The target is a bacterial DinB family protein.

Target sequence: MLPSPLRIEPIAGYTPTIGRLVGMLSYARSTTLAAVRGLTIPELDHLHDAESNSIGALLAHMAAVERSYQVLTFEARLLSAQEQAQWSTALQLGAAGRRALRGEPLEHYLDALAAARRSTLEALAARDDDWLERSVGPAPAINAHWAWFHVAEDEVNHRGQIRWLRARLPKPDTSEAVT

Starting minibinder: DFADEFFAALSRSDLEALFRYLRGSEQGNAAGYEDFVRIMRDSANPRVREAFFAAYMILLTDDNRDFLRRVERALRR

Predicted complex (target, then binder):
Amino acid sequence: MLPSPLRIEPIAGYTPTIGRLVGMLSYARSTTLAAVRGLTIPELDHLHDAESNSIGALLAHMAAVERSYQVLTFEARLLSAQEQAQWSTALQLGAAGRRALRGEPLEHYLDALAAARRSTLEALAARDDDWLERSVGPAPAINAHWAWFHVAEDEVNHRGQIRWLRARLPKPDTSEAVT
Amino acid sequence: DFADEFFAALSRSDLEALFRYLRGSEQGNAAGYEDFVRIMRDSANPRVREAFFAAYMILLTDDNRDFLRRVERALRR
């Protein structure tokens, strides 16, 4: 992979602050993609211990988080009861996540991340920097600016967890070497 | 982290509604969600509305196991 410039700058097609957020989101995504390159289904499903999340579950989580913030900020609403029921496992992880979020190839997770990101980028291109400063929710608890920073923050945090988990995956064919 | 002030602002019935929502979310379903949303939107007390929105945001941002346990402990008092 060729090195990318380490610059956060305005991006054509976006207003200046939104463009910088897009740059942050895109850089964070590039680090996630590098961290998961070439992982197989068993590696994506691997549970480090009884309390851990798998790498696949963390990828599913990031897509669900991005989708949830789309609903909250672009549609100005909470999840529907149906969406809550559908997305709750990927959002909350835990024992339900360990049971349910497994058996999928890397492409499954990357496609979900890419599809969510395409919707995000299209919606951000239709907004301006004033929109970022609008409050979200029943009081000025958060604004859209914080929300989209947090989507990047969530990904960076989980990419750190993914790198930690990957470094500790079982080696392939170790059982063959003993026989 | 939640301050004791967060739980002190909530009535017992608010805490029960919050607990049902958090439990349902942990189980991967929407049990208690409609009541939760109604309180967050409609409570006459703005501190309750803000606390419920903060709880919604915790579920969007954090592993909620410690938070669920803290709500459960508050209900047992």

All structures and binding outcomes here are computed predictions, with no affinity measurements behind them.

## Round 1

The binder replacements S25A + E26Q gave a predicted gain and became the working design. In the binder's second helix, A25 kept the backbone hydrogen bond to target S88, which needs no serine hydroxyl, but stopped packing on Q92. Q26 only grazed the target. Elsewhere, binder E50 picked up target P140, and binder R65 no longer lay near the like-charged target R98. Neither replacement can be credited alone.

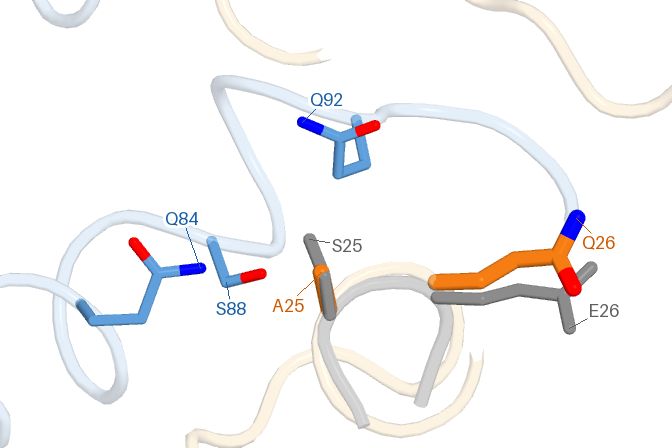
S25A + E26Q near target Q84, S88 and Q92, with old side chains in gray, new ones in orange and target residues in blue. Throughout, dashed lines are the polar contacts of just the one model drawn; only those that persist from model to model count as bonds in the text.

## Round 2

E34D + F53R + Y56G ranked far lower. In the binder's fourth helix, F53 had packed on target G137 and P138, while Y56 had packed on L78 and hydrogen-bonded to the L79 backbone. The pose shifted, leaving R53 against target P140 and G56 without steady contact. Stripping two aromatic rings from a largely nonpolar surface probably mattered more than shortening the peripheral E34.

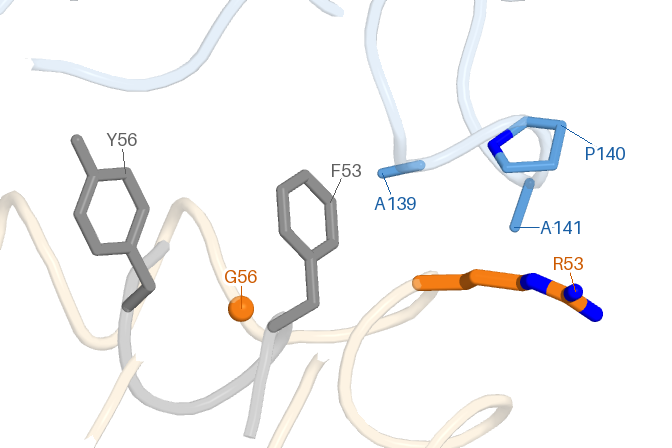
F53R and Y56G by target A139, P140 and A141, with the old binder laid onto the new pose.

## Round 3

N29I alone produced a large predicted loss. This binder loop residue had brushed target Q84, A85 and S88; isoleucine made no steady contact, and neighboring A30 lost target A85. Such light contacts hardly explain the size of the loss. Asparagine may support a loop shape that a branched side chain adopts poorly.

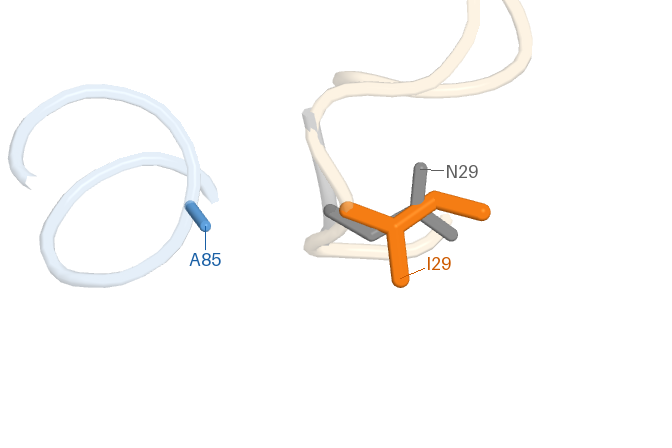
N29I beside target A85.

## Round 4

Y21N + Y33N + M57K was strongly disfavored by the calculation, which found no reliable placement for the binder. Y21 had only skimmed target Q84, but Y33 had covered L79 through A81 and Q84, and M57 had nestled among Y69, L72, I142 and W146. Burying a lysine charge in that hydrophobic patch is a plausible cause, though it was not isolated.

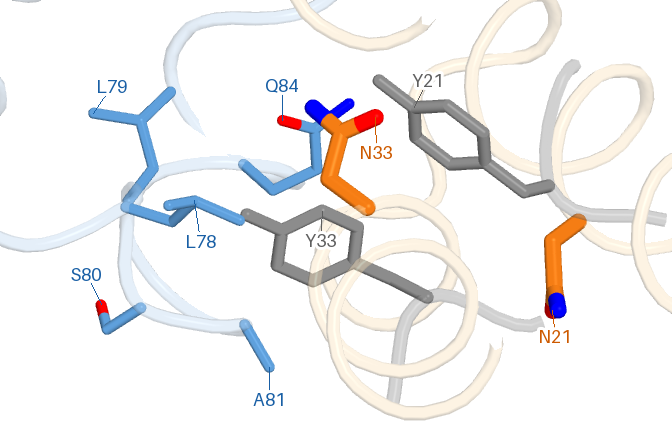
Y33N and Y21N near target L78 to A81 and Q84, with the variant laid onto the earlier pose.

## Round 5

Q26K + E34K was predicted to be harmless, and the working design stayed unchanged. Binder K26 packed on target Q92 and hydrogen-bonded to its backbone, while K34, like the glutamate before it, only grazed A81. Tolerance of this charge reversal suggests that position 34 has no important charged partner.

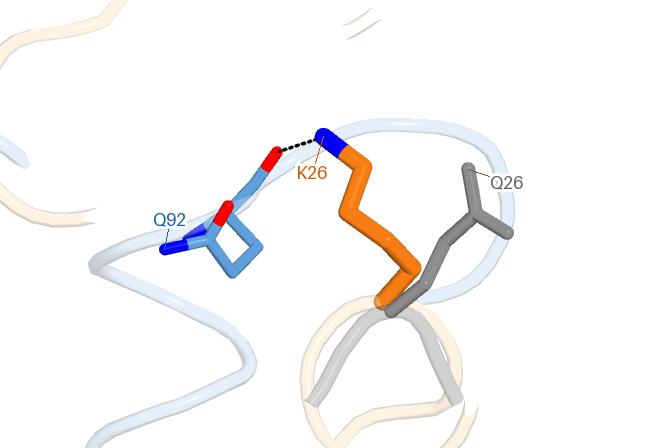
Q26K beside target Q92.

## Round 6

The predicted effect of V37W was negative. Tryptophan in the binder's third helix packed on target L78, as valine had. However, binder A30 and Y33 both lost target Q84, which Y21 now engaged. The bulky ring may have pushed the neighboring contacts out of place.

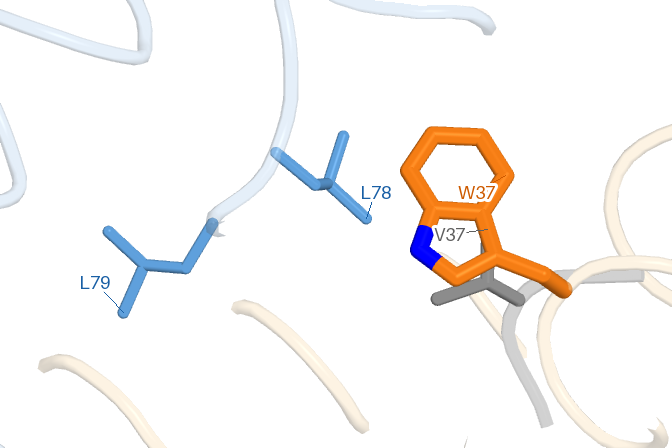
V37W next to target L78 and L79.

## Round 7

V37T left the ranking essentially unchanged and was not kept. Threonine, close to valine in shape, still packed on target L78. Together with the tryptophan result, this suggests that size matters more than strict hydrophobicity at binder position 37.

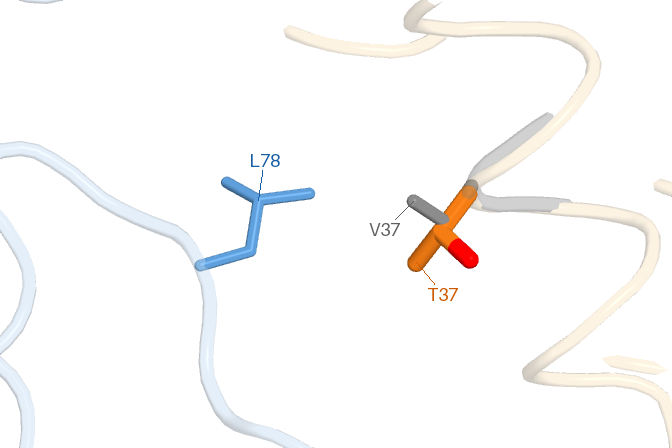
V37T next to target L78.

## Round 8

N29S + D62T ranked lower. Both binder loop residues lost their faint contacts, N29 with target Q84, A85 and S88, and D62 with Q92. A second setback involving position 29 supports a particular role for asparagine, although D62T may share the blame.

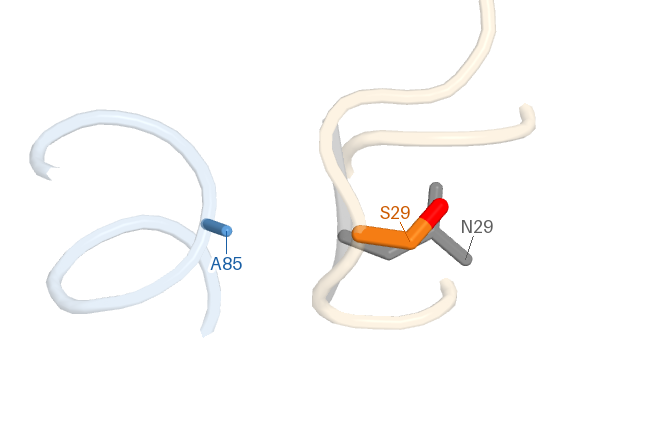
N29S beside target A85.

## Round 9

Q26D + R49Y + Y56I was predicted to be very harmful, and no dependable pose emerged. Binder Q26 and R49 had made only glancing contacts, the latter with target P138. Y56 had more to lose, since isoleucine can supply neither its ring against target L78 nor a side-chain hydrogen bond to L79. It is the likeliest cause, but remains unproven.

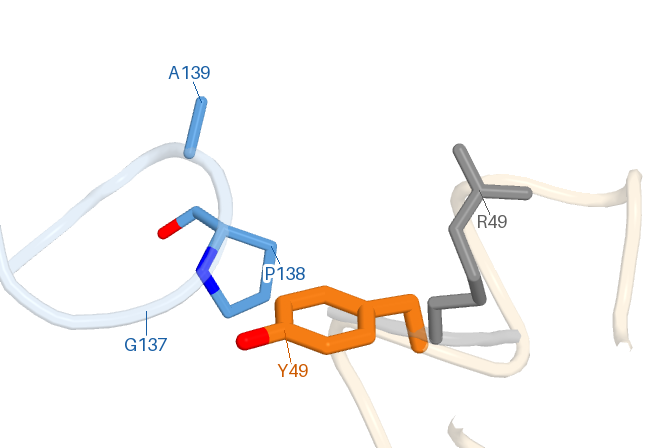
R49Y near target G137, P138 and A139, with the variant laid onto the earlier pose.

## Round 10

The calculation favored M40A + D62G + N64G, which became the working design. Alanine gave up most of methionine's contact with target L78, but binder F53 now packed there, and T61 reached target W146. G62 made no steady contact, while G64 just reached Q92. Smaller residues may have let the fourth helix settle better against the target, though their separate contributions are unknown.

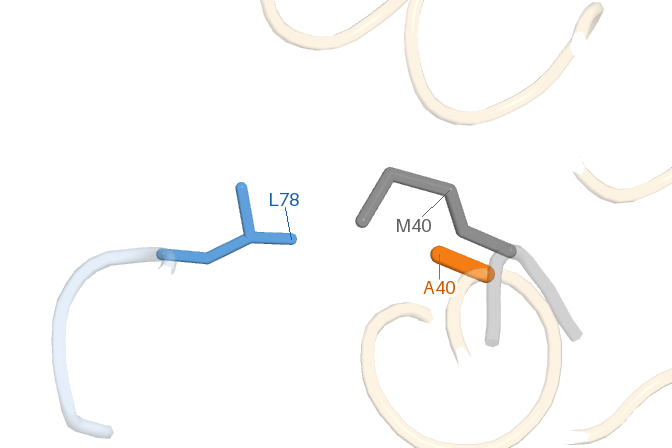
M40A next to target L78.

## Round 11

L59Y + L60F brought a large predicted loss. Binder Y59 still packed on target Q92 but lacked the backbone hydrogen bond that L59 had made to it. F60 added target S68 and L91 to the existing Y69 contact. Despite touching more, the rings may have been too bulky for the end of the fourth helix to sit well.

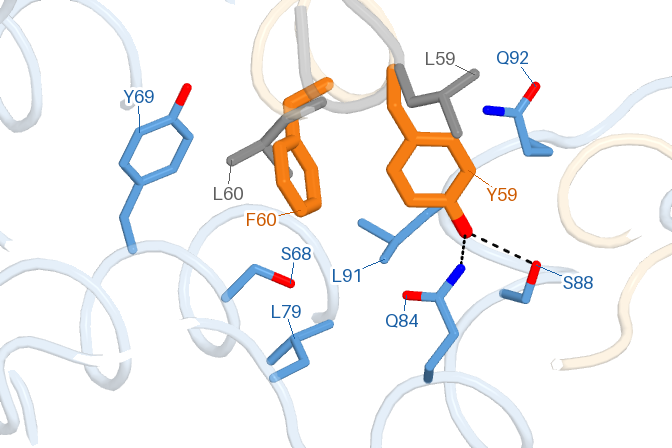
L60F and L59Y among target S68, Y69, L79, Q84, S88, L91 and Q92.

## Round 12

A30N + A40M + Y56F ranked far lower, with no trustworthy pose. Binder A30 had fitted against target Q84 and A85, where asparagine may be too large. F56 lacked the hydroxyl needed to bond to the target L79 backbone. Either could be responsible, as could restoring methionine beside target L78.

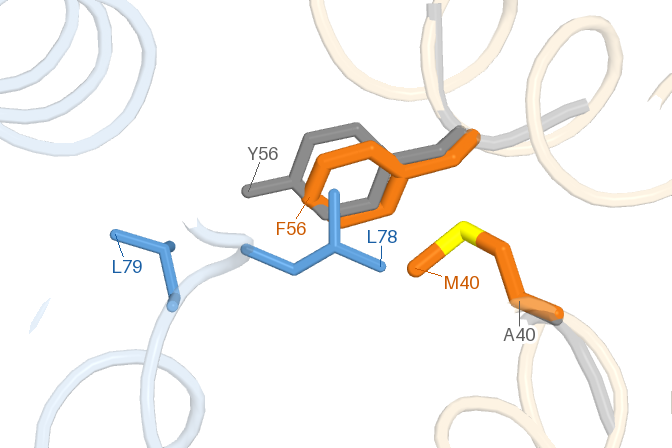
Y56F and A40M near target L78 and L79, with the variant laid onto the earlier pose.

## Round 13

The predicted effect of Y33T was positive, and it was carried forward. Threonine in the binder's third helix kept packing on target A81 and Q84 but gave up S80 and L79, including the hydrogen bond to the L79 backbone. Meanwhile, binder A30 gained target A81, and F36 gained L78. The smaller side chain probably allowed a closer fit that outweighed the lost bond.

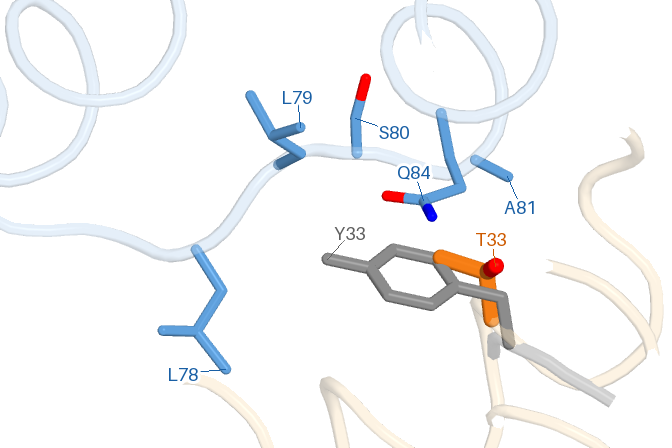
Y33T along target L78, L79, S80, A81 and Q84.

## Round 14

M57L + T61D + R69A made little predicted difference and was set aside. Binder L57 retained target Y69 and I142 but lost L72 and W146. D61 exchanged packing on target W146 for a hydrogen bond to H150, while binder position 69 stayed out of contact. New polar interactions may have offset the reduced packing.

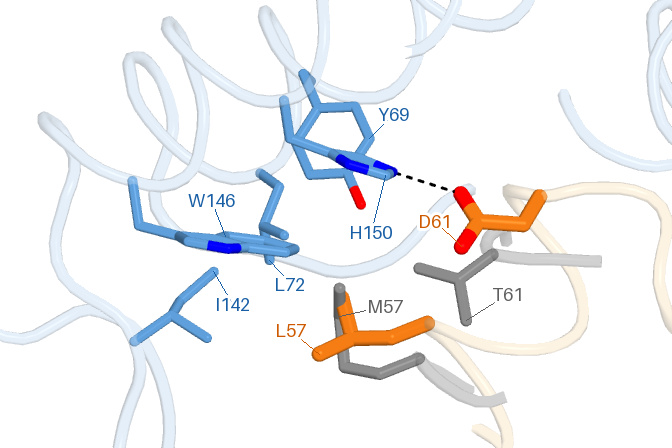
M57L and T61D among target Y69, L72, I142, W146 and H150.

## Round 15

A31D + E34D was neutral in the calculation and was not adopted. Binder position 31 made no steady contact before or after, and D34 still only brushed target A81. Both probably face solvent enough to accommodate a charge.

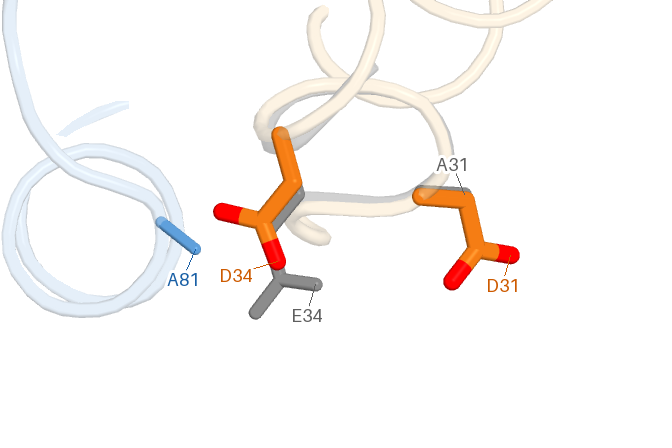
E34D and A31D near target A81.

## Round 16

F36H + E50I + Y56F was strongly disfavored. Binder H36 lost the packing on target L78, and I50 lost P138 and A139. F56 left target L78 and L79 for A139. With both aromatic contacts to L78 at these positions gone, along with the tyrosine's hydrogen bond, the binder appears to have lost an anchor, although no single replacement can be blamed.

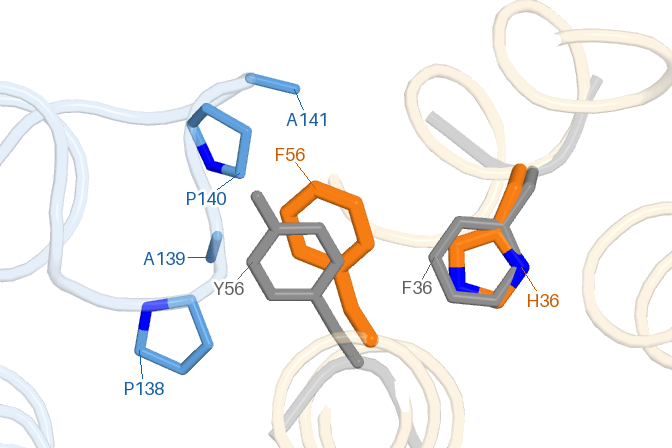
Y56F and F36H with target P138 to A141, the old binder laid onto the new pose.

## What the predictions favor

The best design was the working design from round 13, carrying S25A + E26Q + Y33T + M40A + D62G + N64G. It ranked far higher than the start, and its interface was predicted with confidence.

Final minibinder: DFADEFFAALSRSDLEALFRYLRGAQQGNAAGTEDFVRIARDSANPRVREAFFAAYMILLTGDGRDFLRRVERALRR

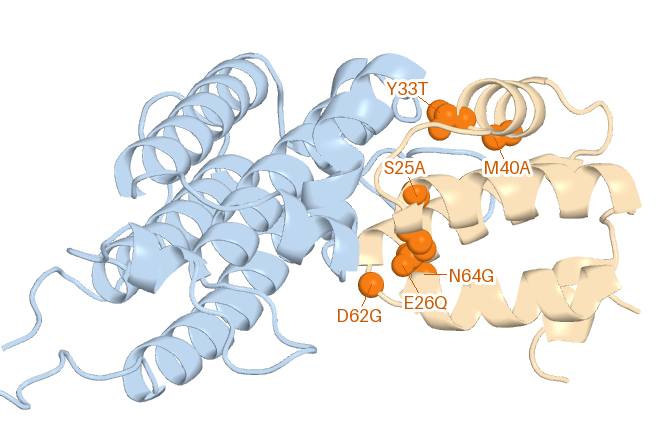
The final complex, with the target in pale blue, the binder in pale orange and side chains that differ from the start as orange spheres.

The predictions favor a nonpolar center built on the binder's fourth helix. Binder F53 covered target L72, L78, G137 and P138, while M57 filled the patch formed by Y69, L72, I142 and W146, where leucine also appeared acceptable. Binder F36 and Y56 packed on target L78, with Y56 also bonding to the L79 backbone. Every variant lacking that tyrosine ranked far lower, though always with other replacements present.

Around this center, the calculation favors modest side chains: binder A30 and T33 against target A81 and Q84, valine or threonine at 37, and leucines at 59 and 60 against target Q92 and Y69. Hydrogen bonds from binder A25, Q26 and L59 engaged target S88 and Q92. Binder N29 seems worth keeping despite its faint contacts, whereas positions 31 and 34 tolerated charge.

The predictions argue against tryptophan at binder position 37, paired rings at 59 and 60 and, less directly, positive charges at 53 or 57. On this target, they tend to reward a close fit over added bulk.